Scientist: The target is a deoxyribosyltransferase: MPTKHAIISQPMKGVDPDKVKLQREKAETAVRAAGYEPIDTVYEEDFKYDVNNDVVNPALWHMGLALMRLSKAHMIYMCDGWDTTRGCTLEHQAALAFGVDIMYETN

The starting antibody Fv is: VH: EVQLVESGGGVVQPGGSLRLSCAVSGFTSNNYSSHWVRQAPGKGLDWVSLIIFSIDNKYYADSVKGRFTISRDSSKNSLYLQMNSLRTEDTALYYCAKTPYGYERGKSPARQIWGQGTMVTVSS VL: DIQMTQSPSSLSASVGDRVTITCRASQSIFLLLNWYQQKPGKAPKLLIYVANLLGSGVPSRFSGSGSGTDFTLTISSLQPEDFATYYCQQSEDGIYTFGPGTKVDIK

Where do they meet?

Colleague: The heavy chain covers the target's K19–Q23 helix segment, D80 loop and C-terminal strand and tail. The light chain follows that loop onto the R86–L96 helix. Numbering is sequential along each chain. The structures are modeled, so every binding effect is a prediction rather than a measurement.

Scientist: Heavy-chain N31 hydrogen-bonds to target N107, and I55 rests against target V15 and Q23. Does N31K/I55S do anything to binding at all?

Colleague: Yes, it is predicted to weaken it. The mutant has no reliable pose, so neither mutation can be singled out.

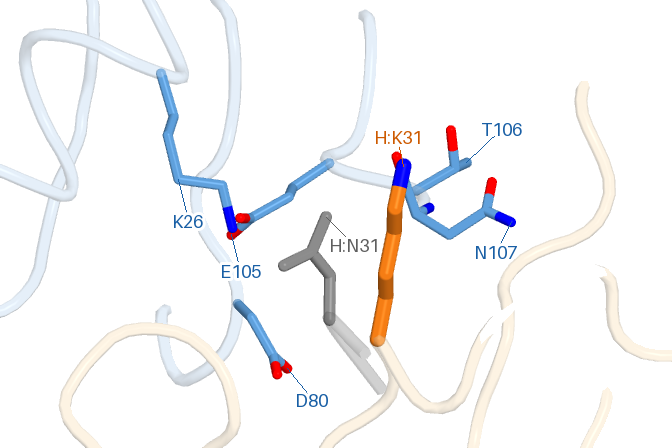
Heavy-chain N31K laid onto the reference pose near target E105–N107, with the old side chain gray, the new one orange and target residues blue. The close-ups each come from a single predicted structure, whose polar contacts are dashed; the description keeps to bonds found in a majority of the models.

Scientist: Heavy-chain G102 and E104 only graze target T106 and I102. Your verdict on G102S/E104R?

Colleague: Neither help nor hindrance, as modeled. Both remain peripheral, which may explain why even a charge reversal is tolerated.

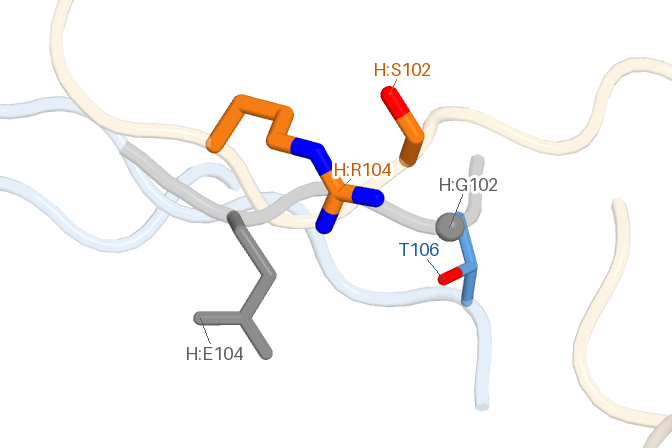
Heavy-chain G102S/E104R with target T106.

Scientist: Heavy-chain I52 lies against target D80 and G81. How would I52R/I55G change engagement?

Colleague: Predicted engagement stays about the same. R52 hydrogen-bonds to target T84, but G55 loses its contacts and heavy-chain D56 its salt bridge to target K19. Gains and losses may cancel.

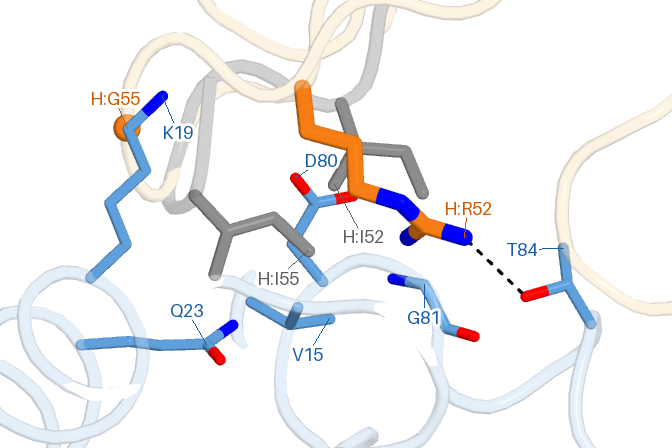
Heavy-chain I52R/I55G with target V15, Q23, D80 and T84.

Scientist: Heavy-chain Y101 hydrogen-bonds to target D83 and leans on Y104, while light-chain L31 touches target Q93. Does Y101R/L31S, respectively, affect binding?

Colleague: Yes, predicted binding is far weaker, with no dependable pose. Losing the ring's or the leucine's packing could be responsible.

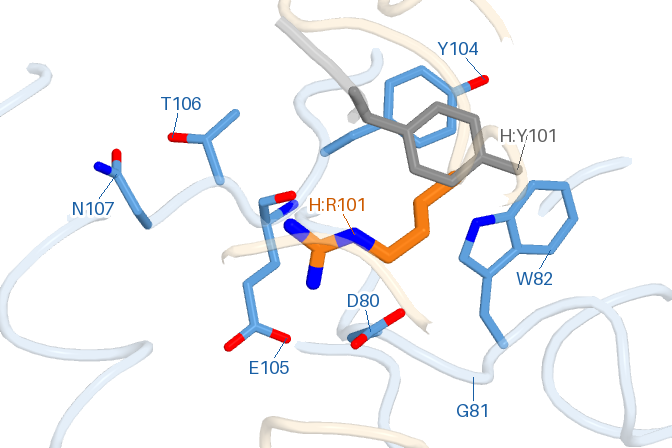
Heavy-chain Y101R laid onto the reference pose near target D80, W82 and Y104.

Scientist: Heavy-chain S33 hydrogen-bonds to target D80. Is S33R/G102S a help or a hindrance?

Colleague: A predicted help, and it becomes the reference. R33 forms salt bridges with target D80 and D83, while S102 only brushes T106. A long, positive side chain suits that acidic loop, making arginine the likelier contributor, though it isn't tested alone.

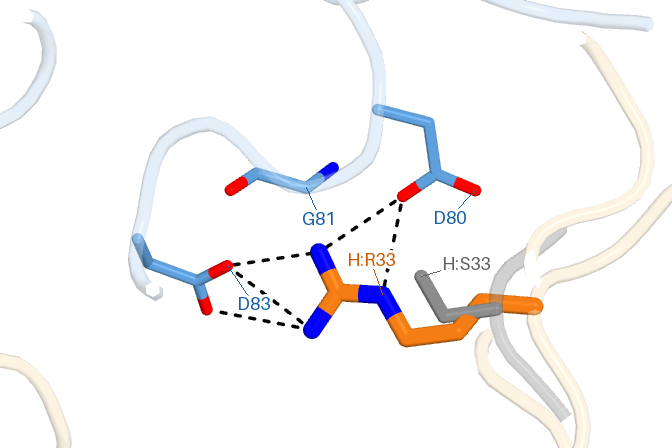
Heavy-chain S33R with target D80, G81 and D83.

Scientist: Heavy-chain S29 now hydrogen-bonds to target N107's backbone, and light-chain F30 covers target R86, T89 and L90. How would S29Y/F30A change engagement?

Colleague: It weakens modeled engagement. Y29 loses the hydrogen bond, and A30 reaches only R86. Alanine probably leaves too much helix uncovered, but either loss could matter.

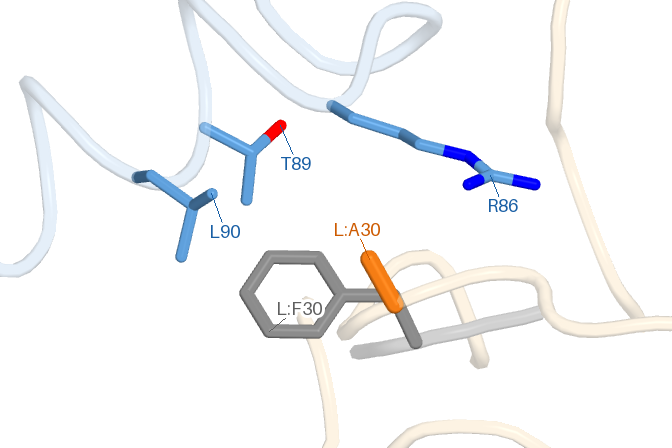
Light-chain F30A with target R86, T89 and L90.

Scientist: Heavy-chain I52 sits against target D80, and D56's backbone hydrogen-bonds to target K19. Does I52R/D56W do anything?

Colleague: Yes, it weakens predicted binding. R52 gains a salt bridge to D80 and a hydrogen bond to target Q23, but W56 scarcely meets K19. Removing an acid beside that lysine may outweigh the gains.

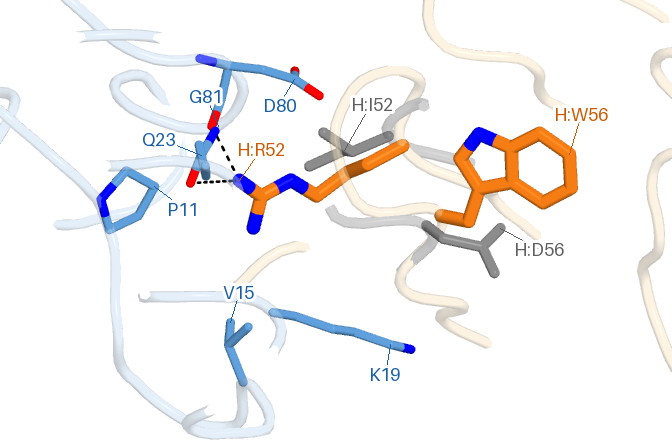
Heavy-chain I52R/D56W with target K19, Q23 and D80.

Scientist: Heavy-chain R105 has no stable contact in the reference, and light-chain Y96 rests on target T84. Your verdict on R105G/Y96W?

Colleague: A large predicted hindrance, leaving no trustworthy pose. Tryptophan may be too bulky beside T84, or glycine may loosen the heavy-chain loop.

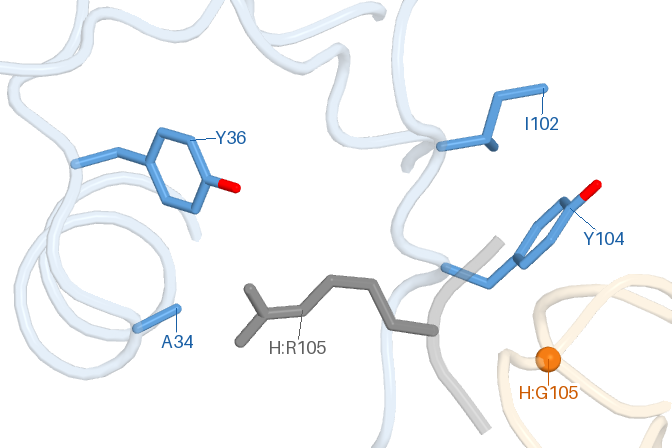
Heavy-chain R105G laid onto the reference pose near target I102 and Y104.

Scientist: Heavy-chain G106 also lacks a lasting contact. How would G106R with light-chain Y96W change engagement?

Colleague: Predicted engagement is far weaker, again without a reliable pose. The shared Y96W is the natural suspect, although both heavy-chain mutations could be harmful themselves.

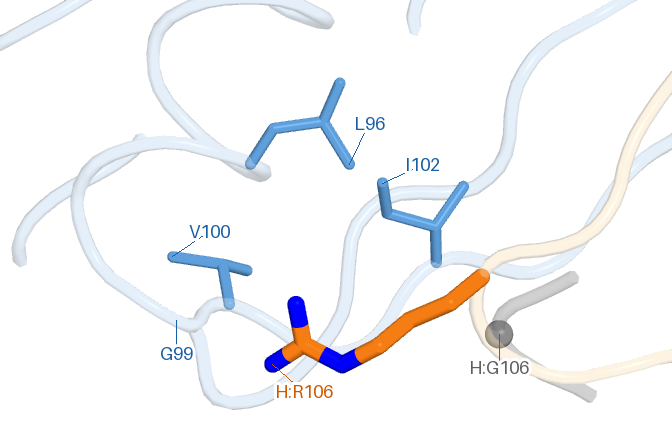
Heavy-chain G106R with target L96, V100 and I102.

Scientist: Neither heavy-chain F53 nor P100 consistently touches the target. Does F53Y/P100G do anything at all?

Colleague: Yes, it greatly strengthens predicted binding and becomes the reference. Neither new residue makes a stable contact, though heavy-chain Y101 now packs against target D83. The contacts hardly explain so large a gain. Perhaps replacing proline lets the loop settle differently.

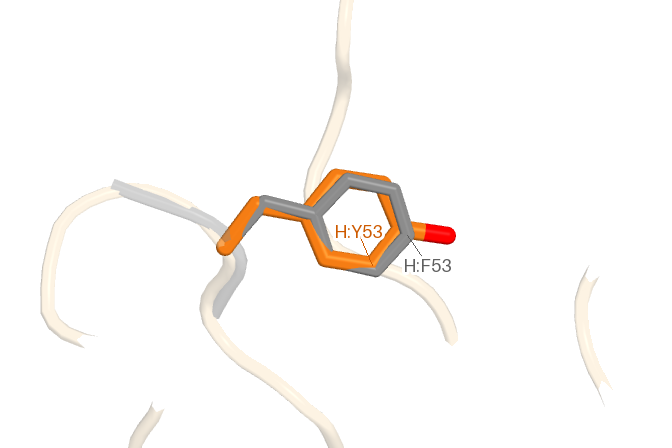
Heavy-chain F53Y, with no target residue close enough to be drawn.

Scientist: Heavy-chain N31 touches target N107 and shares a backbone hydrogen bond with T106. Light-chain S28's backbone bonds to target R86. Is N31S/S28Y a help or a hindrance?

Colleague: Neither, really, in the predictions. S31 lets go of the tail, while Y28 keeps the backbone bond and adds packing against R86. The two may offset each other.

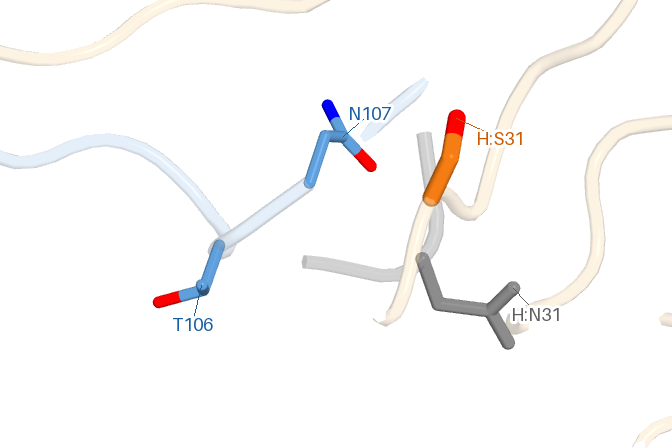
Heavy-chain N31S with target T106 and N107.

Scientist: Heavy-chain I52 still touches target D80, and P109 lies against target Y104. How would I52R/P109S change engagement?

Colleague: It strengthens predicted engagement, giving a new reference. R52 hydrogen-bonds to target Q23 and the backbones of P11 and D80. Heavy-chain Y53 now meets target D80 and E105, although S109 has no stable contact and D56 loses its salt bridge to target K19. Arginine's reach and hydrogen-bond donors seem to suit this polar pocket, but its earlier mutants were neutral or worse, so the accompanying mutations probably matter.

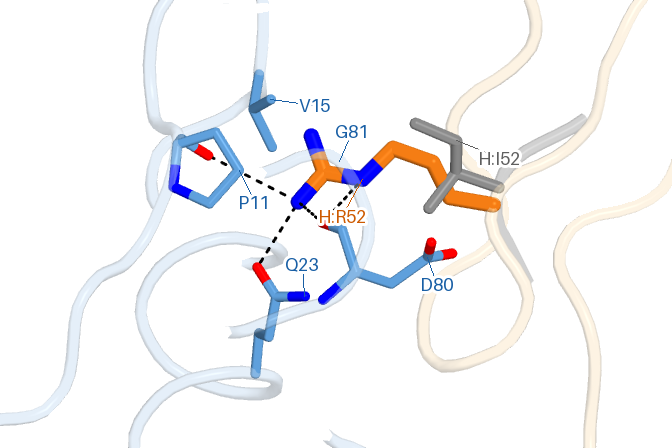
Heavy-chain I52R with target P11, Q23 and D80.

Scientist: Heavy-chain Y53 now packs and hydrogen-bonds along target D80 and the tail. Y101 touches target W82 and Y104 and bonds to D83. Does Y53Q/Y101F affect binding?

Colleague: Not really, it is computed to be neutral. F101 packs against W82, D83 and Y104, suggesting that the ring matters more than the hydroxyl. Q53 gives up nearly all of tyrosine's contacts. New ones, such as heavy-chain N57 bonding to target K19, may compensate.

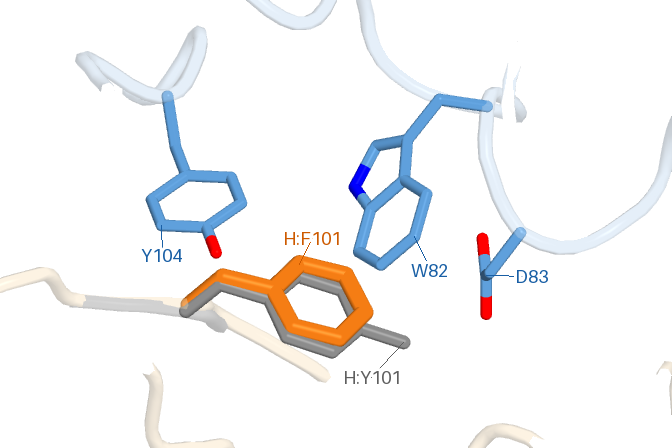
Heavy-chain Y101F with target W82, D83 and Y104.

Scientist: Heavy-chain I55 nestles against target K19, L22 and Q23, and D56's backbone bonds to K19. Your verdict on I55Y/D56Q?

Colleague: A predicted hindrance. Y55 keeps the packing and adds hydrogen bonds, but Q56 disengages and heavy-chain R33 loses its packing on target D80. Both mutants that replace D56 fare worse, hinting that aspartate suits the spot beside K19, though neither isolates it.

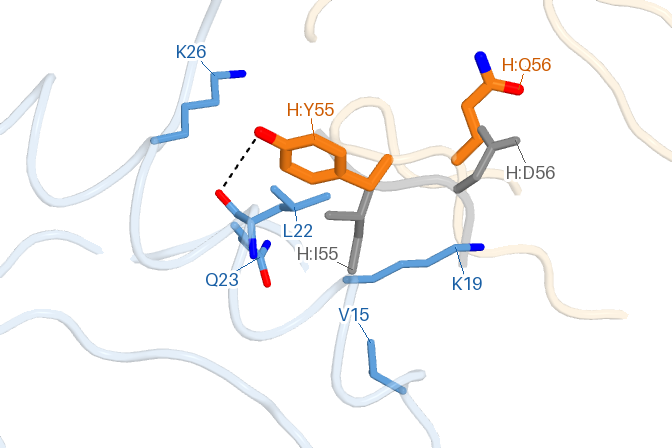
Heavy-chain I55Y/D56Q with target K19, L22 and Q23.

Scientist: Light-chain F30 covers target R86, T89 and L90, and L32 touches target T84, T85 and T89. How would F30L/L32Y change engagement?

Colleague: It greatly weakens modeled engagement. L30 loses T89. Y32 reaches R86, but light-chain S28 and E92 lose their hydrogen bond and salt bridge to that arginine. The larger ring may disturb R86, and both mutants that shrink F30 fare worse.

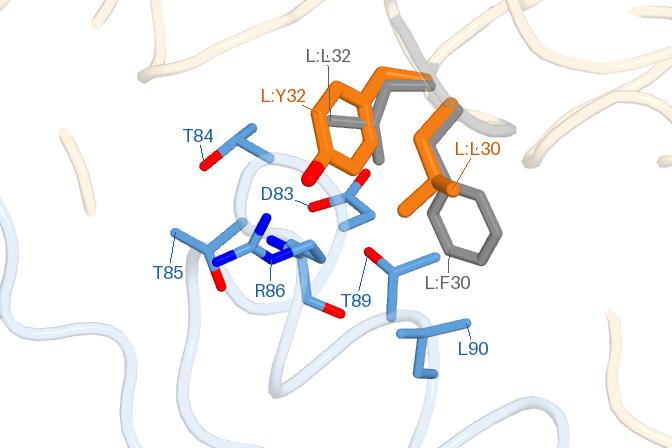
Light-chain F30L/L32Y with target T84, R86, T89 and L90.

Scientist: Which design comes out best overall?

Colleague: The one carrying heavy-chain S33R/I52R/F53Y/P100G/G102S/P109S, with the light chain unchanged. It has a confident modeled interface and is predicted to bind far better than the start: VH: EVQLVESGGGVVQPGGSLRLSCAVSGFTSNNYRSHWVRQAPGKGLDWVSLIRYSIDNKYYADSVKGRFTISRDSSKNSLYLQMNSLRTEDTALYYCAKTGYSYERGKSSARQIWGQGTMVTVSS VL: DIQMTQSPSSLSASVGDRVTITCRASQSIFLLLNWYQQKPGKAPKLLIYVANLLGSGVPSRFSGSGSGTDFTLTISSLQPEDFATYYCQQSEDGIYTFGPGTKVDIK

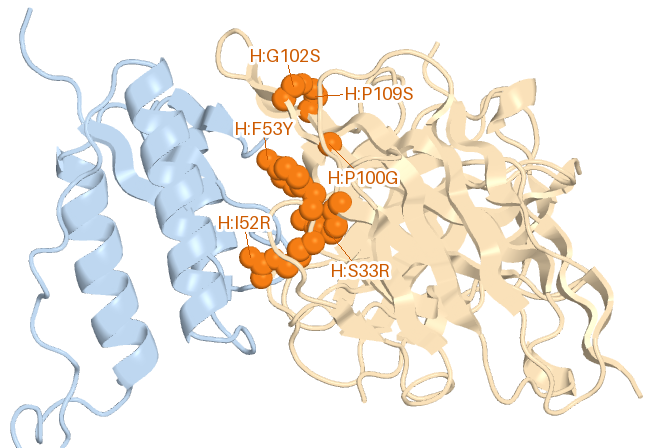
The final complex, with the target pale blue, the binder pale orange and side chains that differ from the start as orange spheres.

Scientist: So what does this target want from a binder?

Colleague: The predictions favor positive, hydrogen-bonding side chains around its D80 loop: heavy-chain R33 for the acids and, in the right setting, R52 for Q23 and nearby backbone. They favor a ring at heavy-chain 101 against target W82 and Y104, and keeping heavy-chain I55 and D56 by the K19 helix. Heavy-chain Y53 and G100 bring a large predicted gain together, for unclear reasons.

On the light chain, they favor hydrophobic F30 and L32 around target T89, acidic E92 and D93 facing target R86 and K13, and Y96 against target T84. With the caution that every mutation comes paired, they argue against shrinking light-chain F30, enlarging light-chain L32 or Y96, replacing heavy-chain D56, or adding contacts that disrupt those already holding target R86.